An antibody Fv against the strands and loops of a DNA binding protein

The surface this antibody covers is a stretch of beta strands with loops beside it, where valines and aromatic side chains mix with several acidic residues. It belongs to a DNA binding protein, and the sequence here may be just one domain of it.

Target: MGKFPGWDKETVLETVVVDDKNKYEMVEAELGKNKFLLYSPYFMSKEGWKKGASKSLRYDVLEIFAKAYENHVK

Starting design: VH: EVQLVESGGGLVQPGGSLRLSCAASGFNLGFSEIHWVRKAPGKGLEWVARIIPLTGLTRYADSVKGRFTISADTSKNTAYLQMNSLRAEDTAVYYCSRGGKSALFPFLYWGQGTLVTVSS VL: DIQMTQSPSSLSASVGDRVTITCRASQDIGLDLAWYQEKPGKAPKLLIYSASNLLSGVPSRFSGSRSGTDFTLTISSLQPEDFATYYCQQGFSAPWTFGQGTKVEIK

A model of the two together, with the target as the first chain:
Amino acid sequence: MGKFPGWDKETVLETVVVDDKNKYEMVEAELGKNKFLLYSPYFMSKEGWKKGASKSLRYDVLEIFAKAYENHVK
Amino acid sequence: EVQLVESGGGLVQPGGSLRLSCAASGFNLGFSEIHWVRKAPGKGLEWVARIIPLTGLTRYADSVKGRFTISADTSKNTAYLQMNSLRAEDTAVYYCSRGGKSALFPFLYWGQGTLVTVSS
Amino acid sequence: DIQMTQSPSSLSASVGDRVTITCRASQDIGLDLAWYQEKPGKAPKLLIYSASNLLSGVPSRFSGSRSGTDFTLTISSLQPEDFATYYCQQGFSAPWTFGQGTKVEIK
Repeated sequence: MGKFPGWDKETVLETVVVDDKNKYEMVEAELGKNKFLLYSPYFMSKEGWKKGASKSLRYDVLEIFAKAYENHVK
Repeated sequence: EVQLVESGGGLVQPGGSLRLSCAASGFNLGFSEIHWVRKAPGKGLEWVARIIPLTGLTRYADSVKGRFTISADTSKNTAYLQMNSLRAEDTAVYYCSRGGKSALFPFLYWGQGTLVTVSS
Repeated sequence: DIQMTQSPSSLSASVGDRVTITCRASQDIGLDLAWYQEKPGKAPKLLIYSASNLLSGVPSRFSGSRSGTDFTLTISSLQPEDFATYYCQQGFSAPWTFGQGTKVEIK
């Protein structure tokens, strides 16, 4: 659920490059004592790179998702 | 503290081969894209090749297509440029480069370059 | 392939001068244009990305602008450290081509 008063702090972590036209920017966002992975898709349009809608996952939820994925594929 | 360090340059006869290395530190090469860019004496910058290690996708400039192969070994955090059938016009300083952490940055990080001289 | 035509190829200027360098794309590339500075024996340095965004740490005397497929790098008051070669580069589609370069020399 998006909270739109803004984050207390944002730190760009990395960009994951998928192909010529798609990449994801990963950001650590802080709100109070909680930390979130904020991820934003970027896609190549005829006007250049455009940012899509960002999503956020609280770090504890992210860890659960990572474990669920690992159990599914391995 | 992203770093890129090129190596493997040298003097080679036309028709010969060299393999350049681009050792990366401070980031995971498997999530990035790595480019090779060269600067020949008296010429400007020329983009040469790119690899996206995550998907294995590669692109080459027409001037090197069929002769050069870009590759990556993510376990060594290193990219390579295998250069075959070298020609005098391939003489240049070769740089490897990546974009920044932010998605809109193009070639932000560069190595120091390695000189390839192809004597005719 | 997208050609990037840069002009002038060289110019002479004095410290304090306003310097303008132009880069024209052979087709629409949107805002996907970067400017680099190159000095002898050094790797290129990114100055401006997305046509007009100044990289953090680059002096504010550097600016970039776009009009259609024409892009401009401006140095508002040239400093001794700005004597270098400047390149534009499109990031829109492979091959990601550079302009021919503009050498800025001391008058």

All structures and binding effects below are computed, and none has been measured. Antibody residues carry a VH or VL label and are numbered sequentially along each chain, while unlabeled residues belong to the target. Each mutant is compared with the parent, the best design up to that point.

At the start, VH follows the strand from L13 to D19, with backbone hydrogen bonds from VH K101 to T15 and from VH F31 to V17. VH R50 and VH R59 form salt bridges with D20, and VH R98 forms one with E14. CDR-H3 also reaches K23, E25, Y42 and W49, while VL covers the loop between M44 and W49.

The first mutant combines VH S32G, VH I52V and VL G30L, and it is strongly disfavored by the calculation. In the parent, VH I52 rests against V17, V18 and D19, VH S32 grazes V17, and VL G30 brushes K46 and E47. The mutant has no reliable pose. Trimming the isoleucine could loosen the packing, and removing or adding a glycine could alter a loop, but the effects cannot be separated.

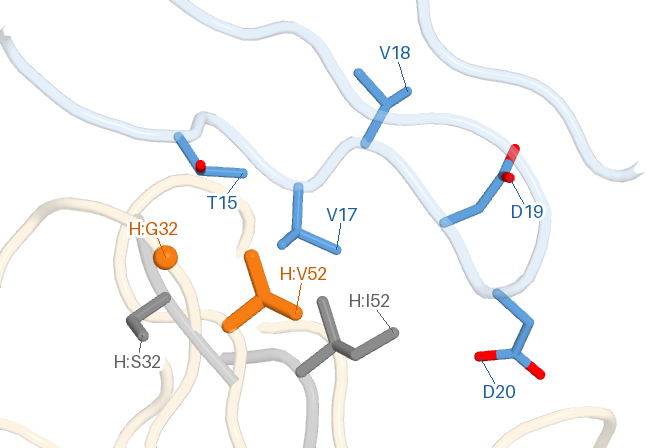
VH I52V and VH S32G near T15 and V17 to D20, with old side chains gray, new ones orange and target residues blue. These views use one predicted model apiece and draw its polar contacts as dashes; some don't hold up in repeat predictions, and the text doesn't count them.

With VH T55N, computed binding goes up. The threonine in CDR-H2 lies against V18 and hydrogen bonds to its backbone, and asparagine keeps the bond while giving up the packing. Elsewhere, VH F31 gains contact with E14 and VL W96 with D20. A polar group for the exposed backbone seems to matter more here than a methyl group, and the benefit may come from the interface settling differently. This mutant becomes the parent.

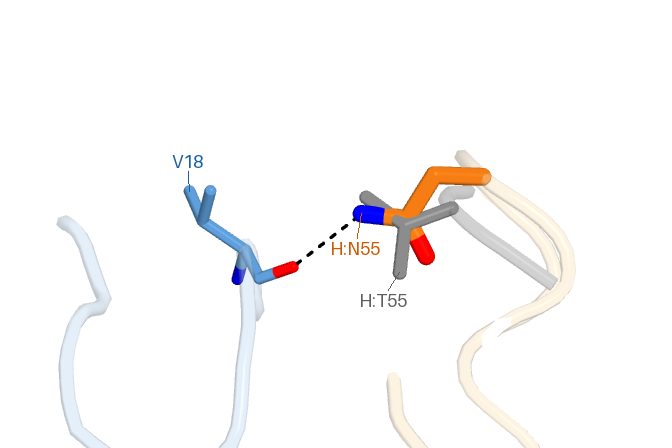
VH T55N beside target V18.

VH A103S is computed to be unfavorable. The alanine in CDR-H3 nestles against K23, E25 and Y42, with its backbone hydrogen bonded to T15, K23 and E25. Serine keeps those bonds and adds another to T15, but the packing against E25 goes, and VH L104 loses W49. The extra hydrogen bond apparently does not pay for disturbing a snug site, so alanine stays.

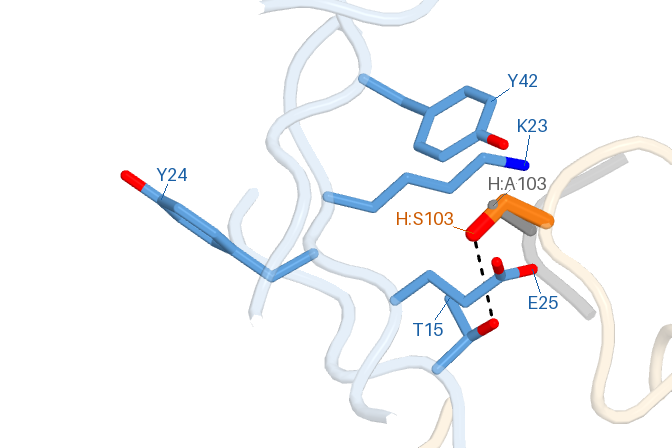
VH A103S among T15, K23, Y24, E25 and Y42.

Pairing VH S32Y with VH N55T sends computed binding down sharply. No dependable pose emerges to show what becomes of the light touch of VH S32 on V17 or the bond from VH N55 to V18. Threonine is compatible with a pose in the starting design, so suspicion falls mainly on the tyrosine, which may be too large for its place in CDR-H1.

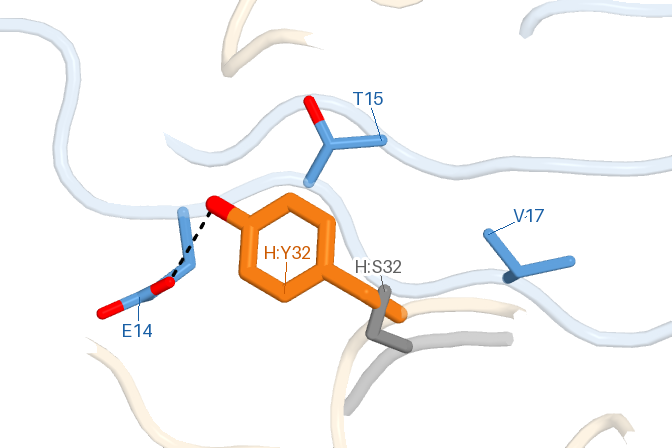
VH S32Y near E14, T15 and V17.

VH R50K together with VH G100A is heavily disfavored by the calculation. The parent's arginine pairs with D20, while the glycine has no lasting target contact, and the mutant cannot be placed with confidence. Lysine keeps the charge but lacks arginine's broad hydrogen bonding group, and alanine may restrict the CDR-H3 backbone. Either could be responsible.

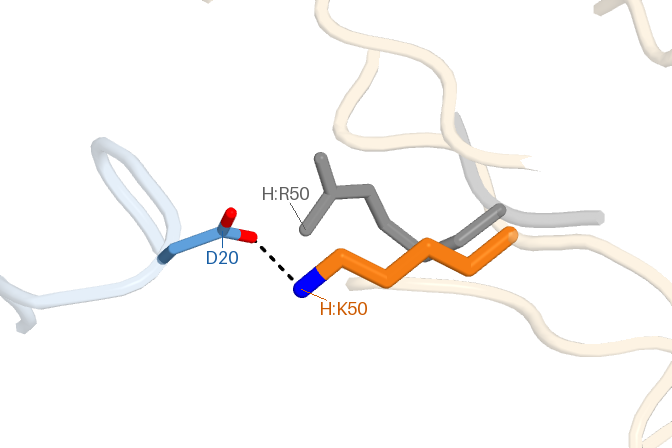
VH R50K and target D20.

The combination of VH L108A and VL F92L is computed to be favorable. VH position 108 has no stable contact with the target before or after. VL F92 lies against M44 and K46, whereas leucine only skims the stretch from M44 to G48, and VL W96 loses its contact with D20. These contacts do not explain the gain, and neither change can be credited alone. Both pass into the new parent.

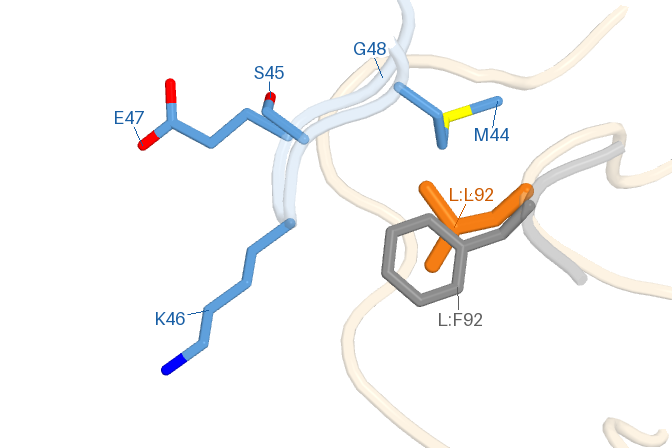
VL F92L beside target residues M44 to G48.

VH F27H with VH S102I leaves computed binding about level. Either ring at VH position 27 only grazes E14. At VH position 102, serine's hydrogen bond to E25 gives way to isoleucine packing against V12, perhaps an even trade of a polar contact for a nonpolar one. The parent is retained.

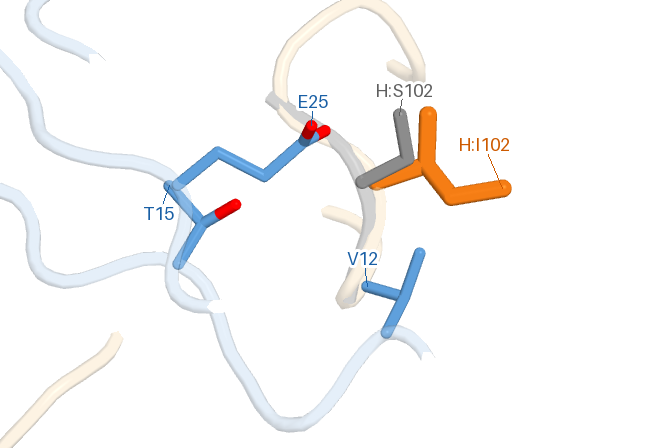
VH S102I with V12, T15 and E25.

For VH E33M, VH R50Y and VH I52K together, computed binding goes far down. The original residues form a cluster, with VH E33 against V17, VH I52 across V17 to D19, and VH R50 paired with D20. The mutant yields no trustworthy pose. It removes a positive partner for D20 and puts a charge where isoleucine meets valines, both plausible costs.

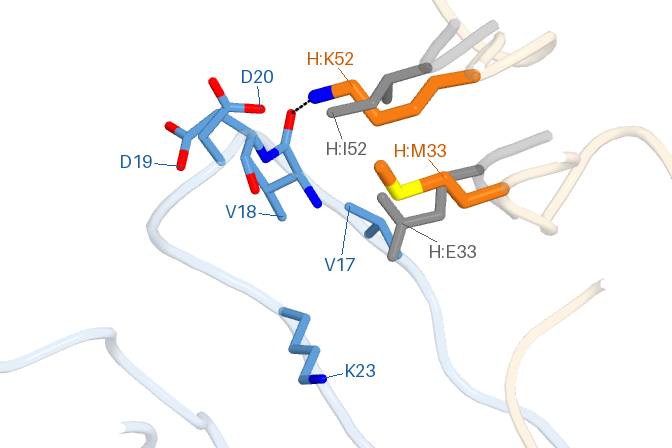
VH I52K and VH E33M near V17 to D20 and K23.

VL D32M is computed to be roughly neutral. The aspartate in CDR-L1 makes only glancing contact with M44, E47, G48 and W49, while methionine settles against M44, G48 and W49. A flexible nonpolar side chain looks well suited to this patch, yet the closer packing brings no clear predicted gain, and the parent stands.

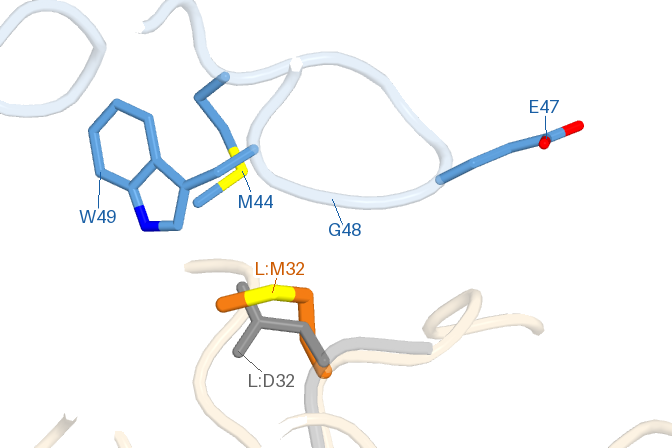
VL D32M with M44, E47, G48 and W49.

VH R50P is disfavored by the calculation. Proline cannot make the salt bridge to D20 and has no persistent target contact. CDR-H2 rearranges its contacts too: VH I52 exchanges V18 for D20, VH L54 meets V18, VH L57 leaves D19, and VH N55 touches D19 but loses its bond to the V18 backbone. The arginine probably helps align this loop, although proline's own backbone constraints may add to the cost.

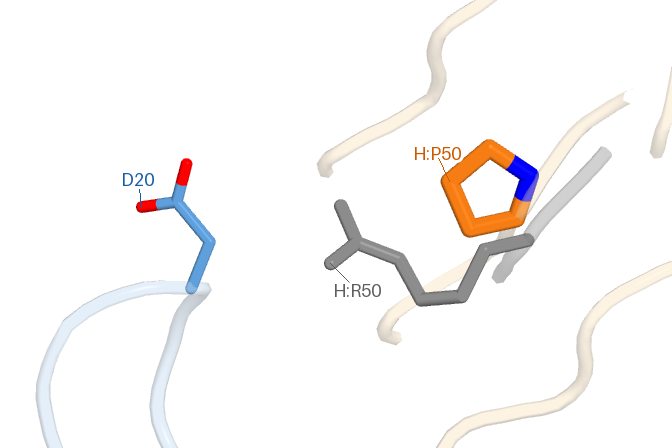
VH R50P and target D20.

When VH G99N, VH F105I and VL D32M are combined, computed binding goes up. VH N99 lightly touches T15 and V17, where glycine had no regular contact, and VH position 105 has no sustained contact as either residue. VL M32 lies against G48 and W49, and VH L54 gains V18. Since the methionine alone is about neutral, the gain likely involves the CDR-H3 changes, perhaps through loop shape or in concert with it. All three are carried forward.

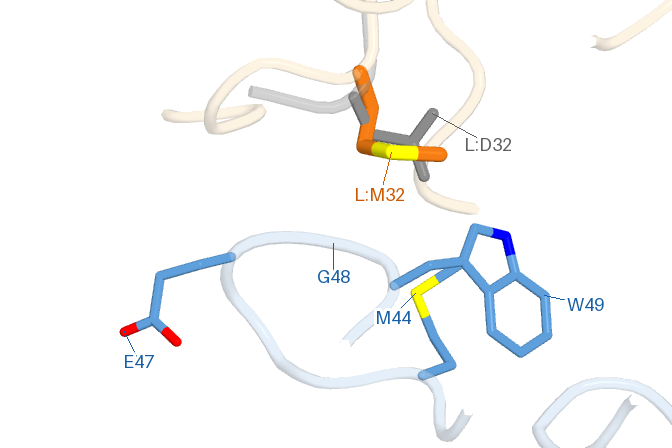
VL D32M next to M44, E47, G48 and W49.

VL L92Q makes little difference to computed binding. Glutamine replaces leucine's faint contacts along M44 to G48 with a hydrogen bond to the S45 backbone. VL M32 picks up M44 and VL R66 forms a salt bridge with E47, while VH L54 loses V18. New polar contacts on an exposed loop compete with water, which may be why they add so little. The parent keeps its leucine.

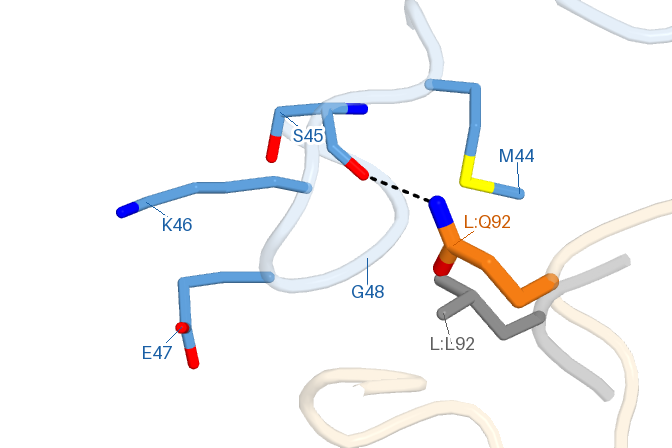
VL L92Q alongside M44 to G48.

The trio VH E33I, VH R59Y and VH G100L is computed to be very unfavorable. In the parent these positions rest on V17, pair with D20 and graze T15, respectively, and the mutant has no convincing pose. Losing an arginine at D20 and crowding a glycine site are both possible causes, as is replacing the glutamate.

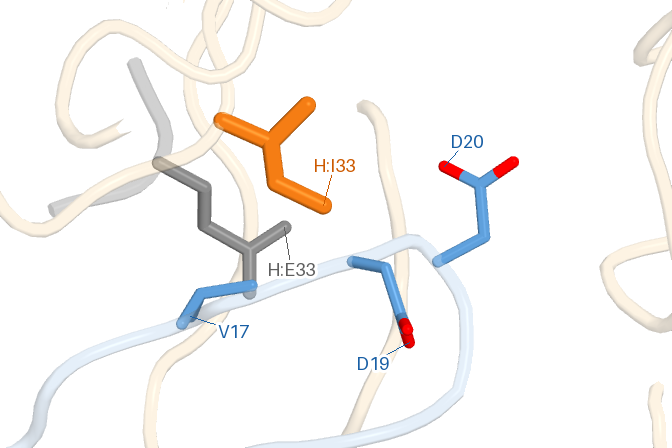
VH E33I near V17, D19 and D20.

With VL I29V, computed binding is essentially unchanged. Both side chains are branched and nonpolar, and both make only marginal contact with E47, so the target probably has little to distinguish. The change is not kept.

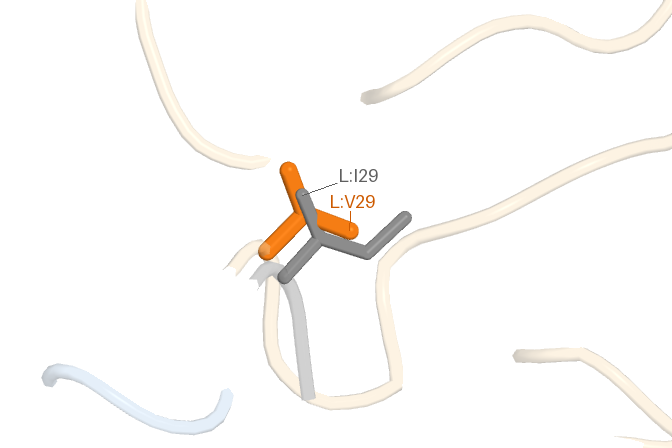
VL I29V, with no target residue close enough to draw.

VH R50P, VH S102R and VH A103Q in combination are strongly disfavored by the calculation. VH R102 replaces serine's hydrogen bond to E25 with packing and a salt bridge. However, VH Q103 only lies against K23, losing alanine's backbone bonds and its packing on E25 and Y42. Proline again gives up D20, and although VH I52 moves onto that residue, the VH N55 bond to V18 and the VH L57 contact with D19 disappear. Proline is already costly alone, and glutamine probably adds to the damage by overfilling the alanine's site.

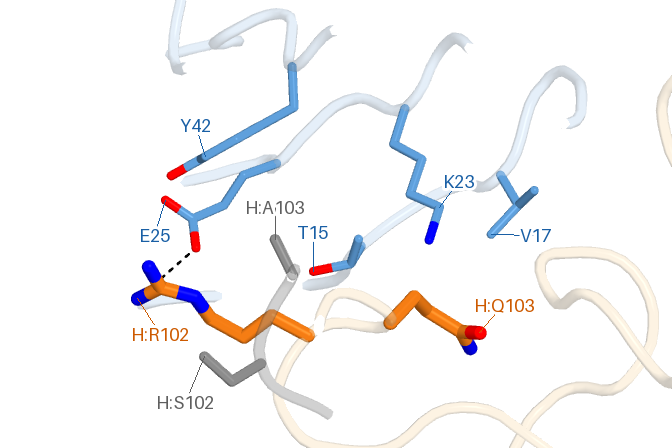
VH A103Q and VH S102R with T15, V17, K23, E25 and Y42, the old binder laid onto the new pose.

The best design overall carries VH T55N, G99N, F105I and L108A, plus VL D32M and F92L. Its computed binding is far above that of the start, and its predicted interface is moderately confident.

Final design: VH: EVQLVESGGGLVQPGGSLRLSCAASGFNLGFSEIHWVRKAPGKGLEWVARIIPLNGLTRYADSVKGRFTISADTSKNTAYLQMNSLRAEDTAVYYCSRNGKSALIPFAYWGQGTLVTVSS VL: DIQMTQSPSSLSASVGDRVTITCRASQDIGLMLAWYQEKPGKAPKLLIYSASNLLSGVPSRFSGSRSGTDFTLTISSLQPEDFATYYCQQGLSAPWTFGQGTKVEIK

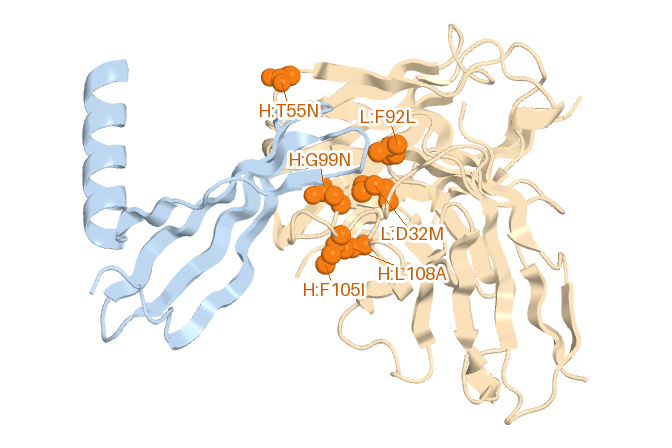
The whole final complex, with the target pale blue, the binder pale orange and side chains that differ from the start as orange spheres.

The predictions favor a binder that follows the target's strand, with VH K101 and VH F31 bonded to the backbone at T15 and V17, and nonpolar VH F31, I52 and L54 covering V16 to V18. They favor asparagine over threonine at VH position 55, facing the V18 backbone. The acidic residues are met by arginines, VH R50 and VH R59 at D20 and VH R98 at E14, though only VH R50 is tested alone. Near E25 and Y42, small nonpolar VH A103 is preferred, with VH L104 against Y42 and W49.

The VL side appears more tolerant, accepting aspartate or methionine at position 32 and leucine or glutamine at 92. The predictions argue against removing the arginine partners of D20 or putting larger, polar side chains at VH position 103. VH S32, E33, I52 and G100 also deserve caution, since every mutant altering them loses a reliable pose, although always alongside other changes.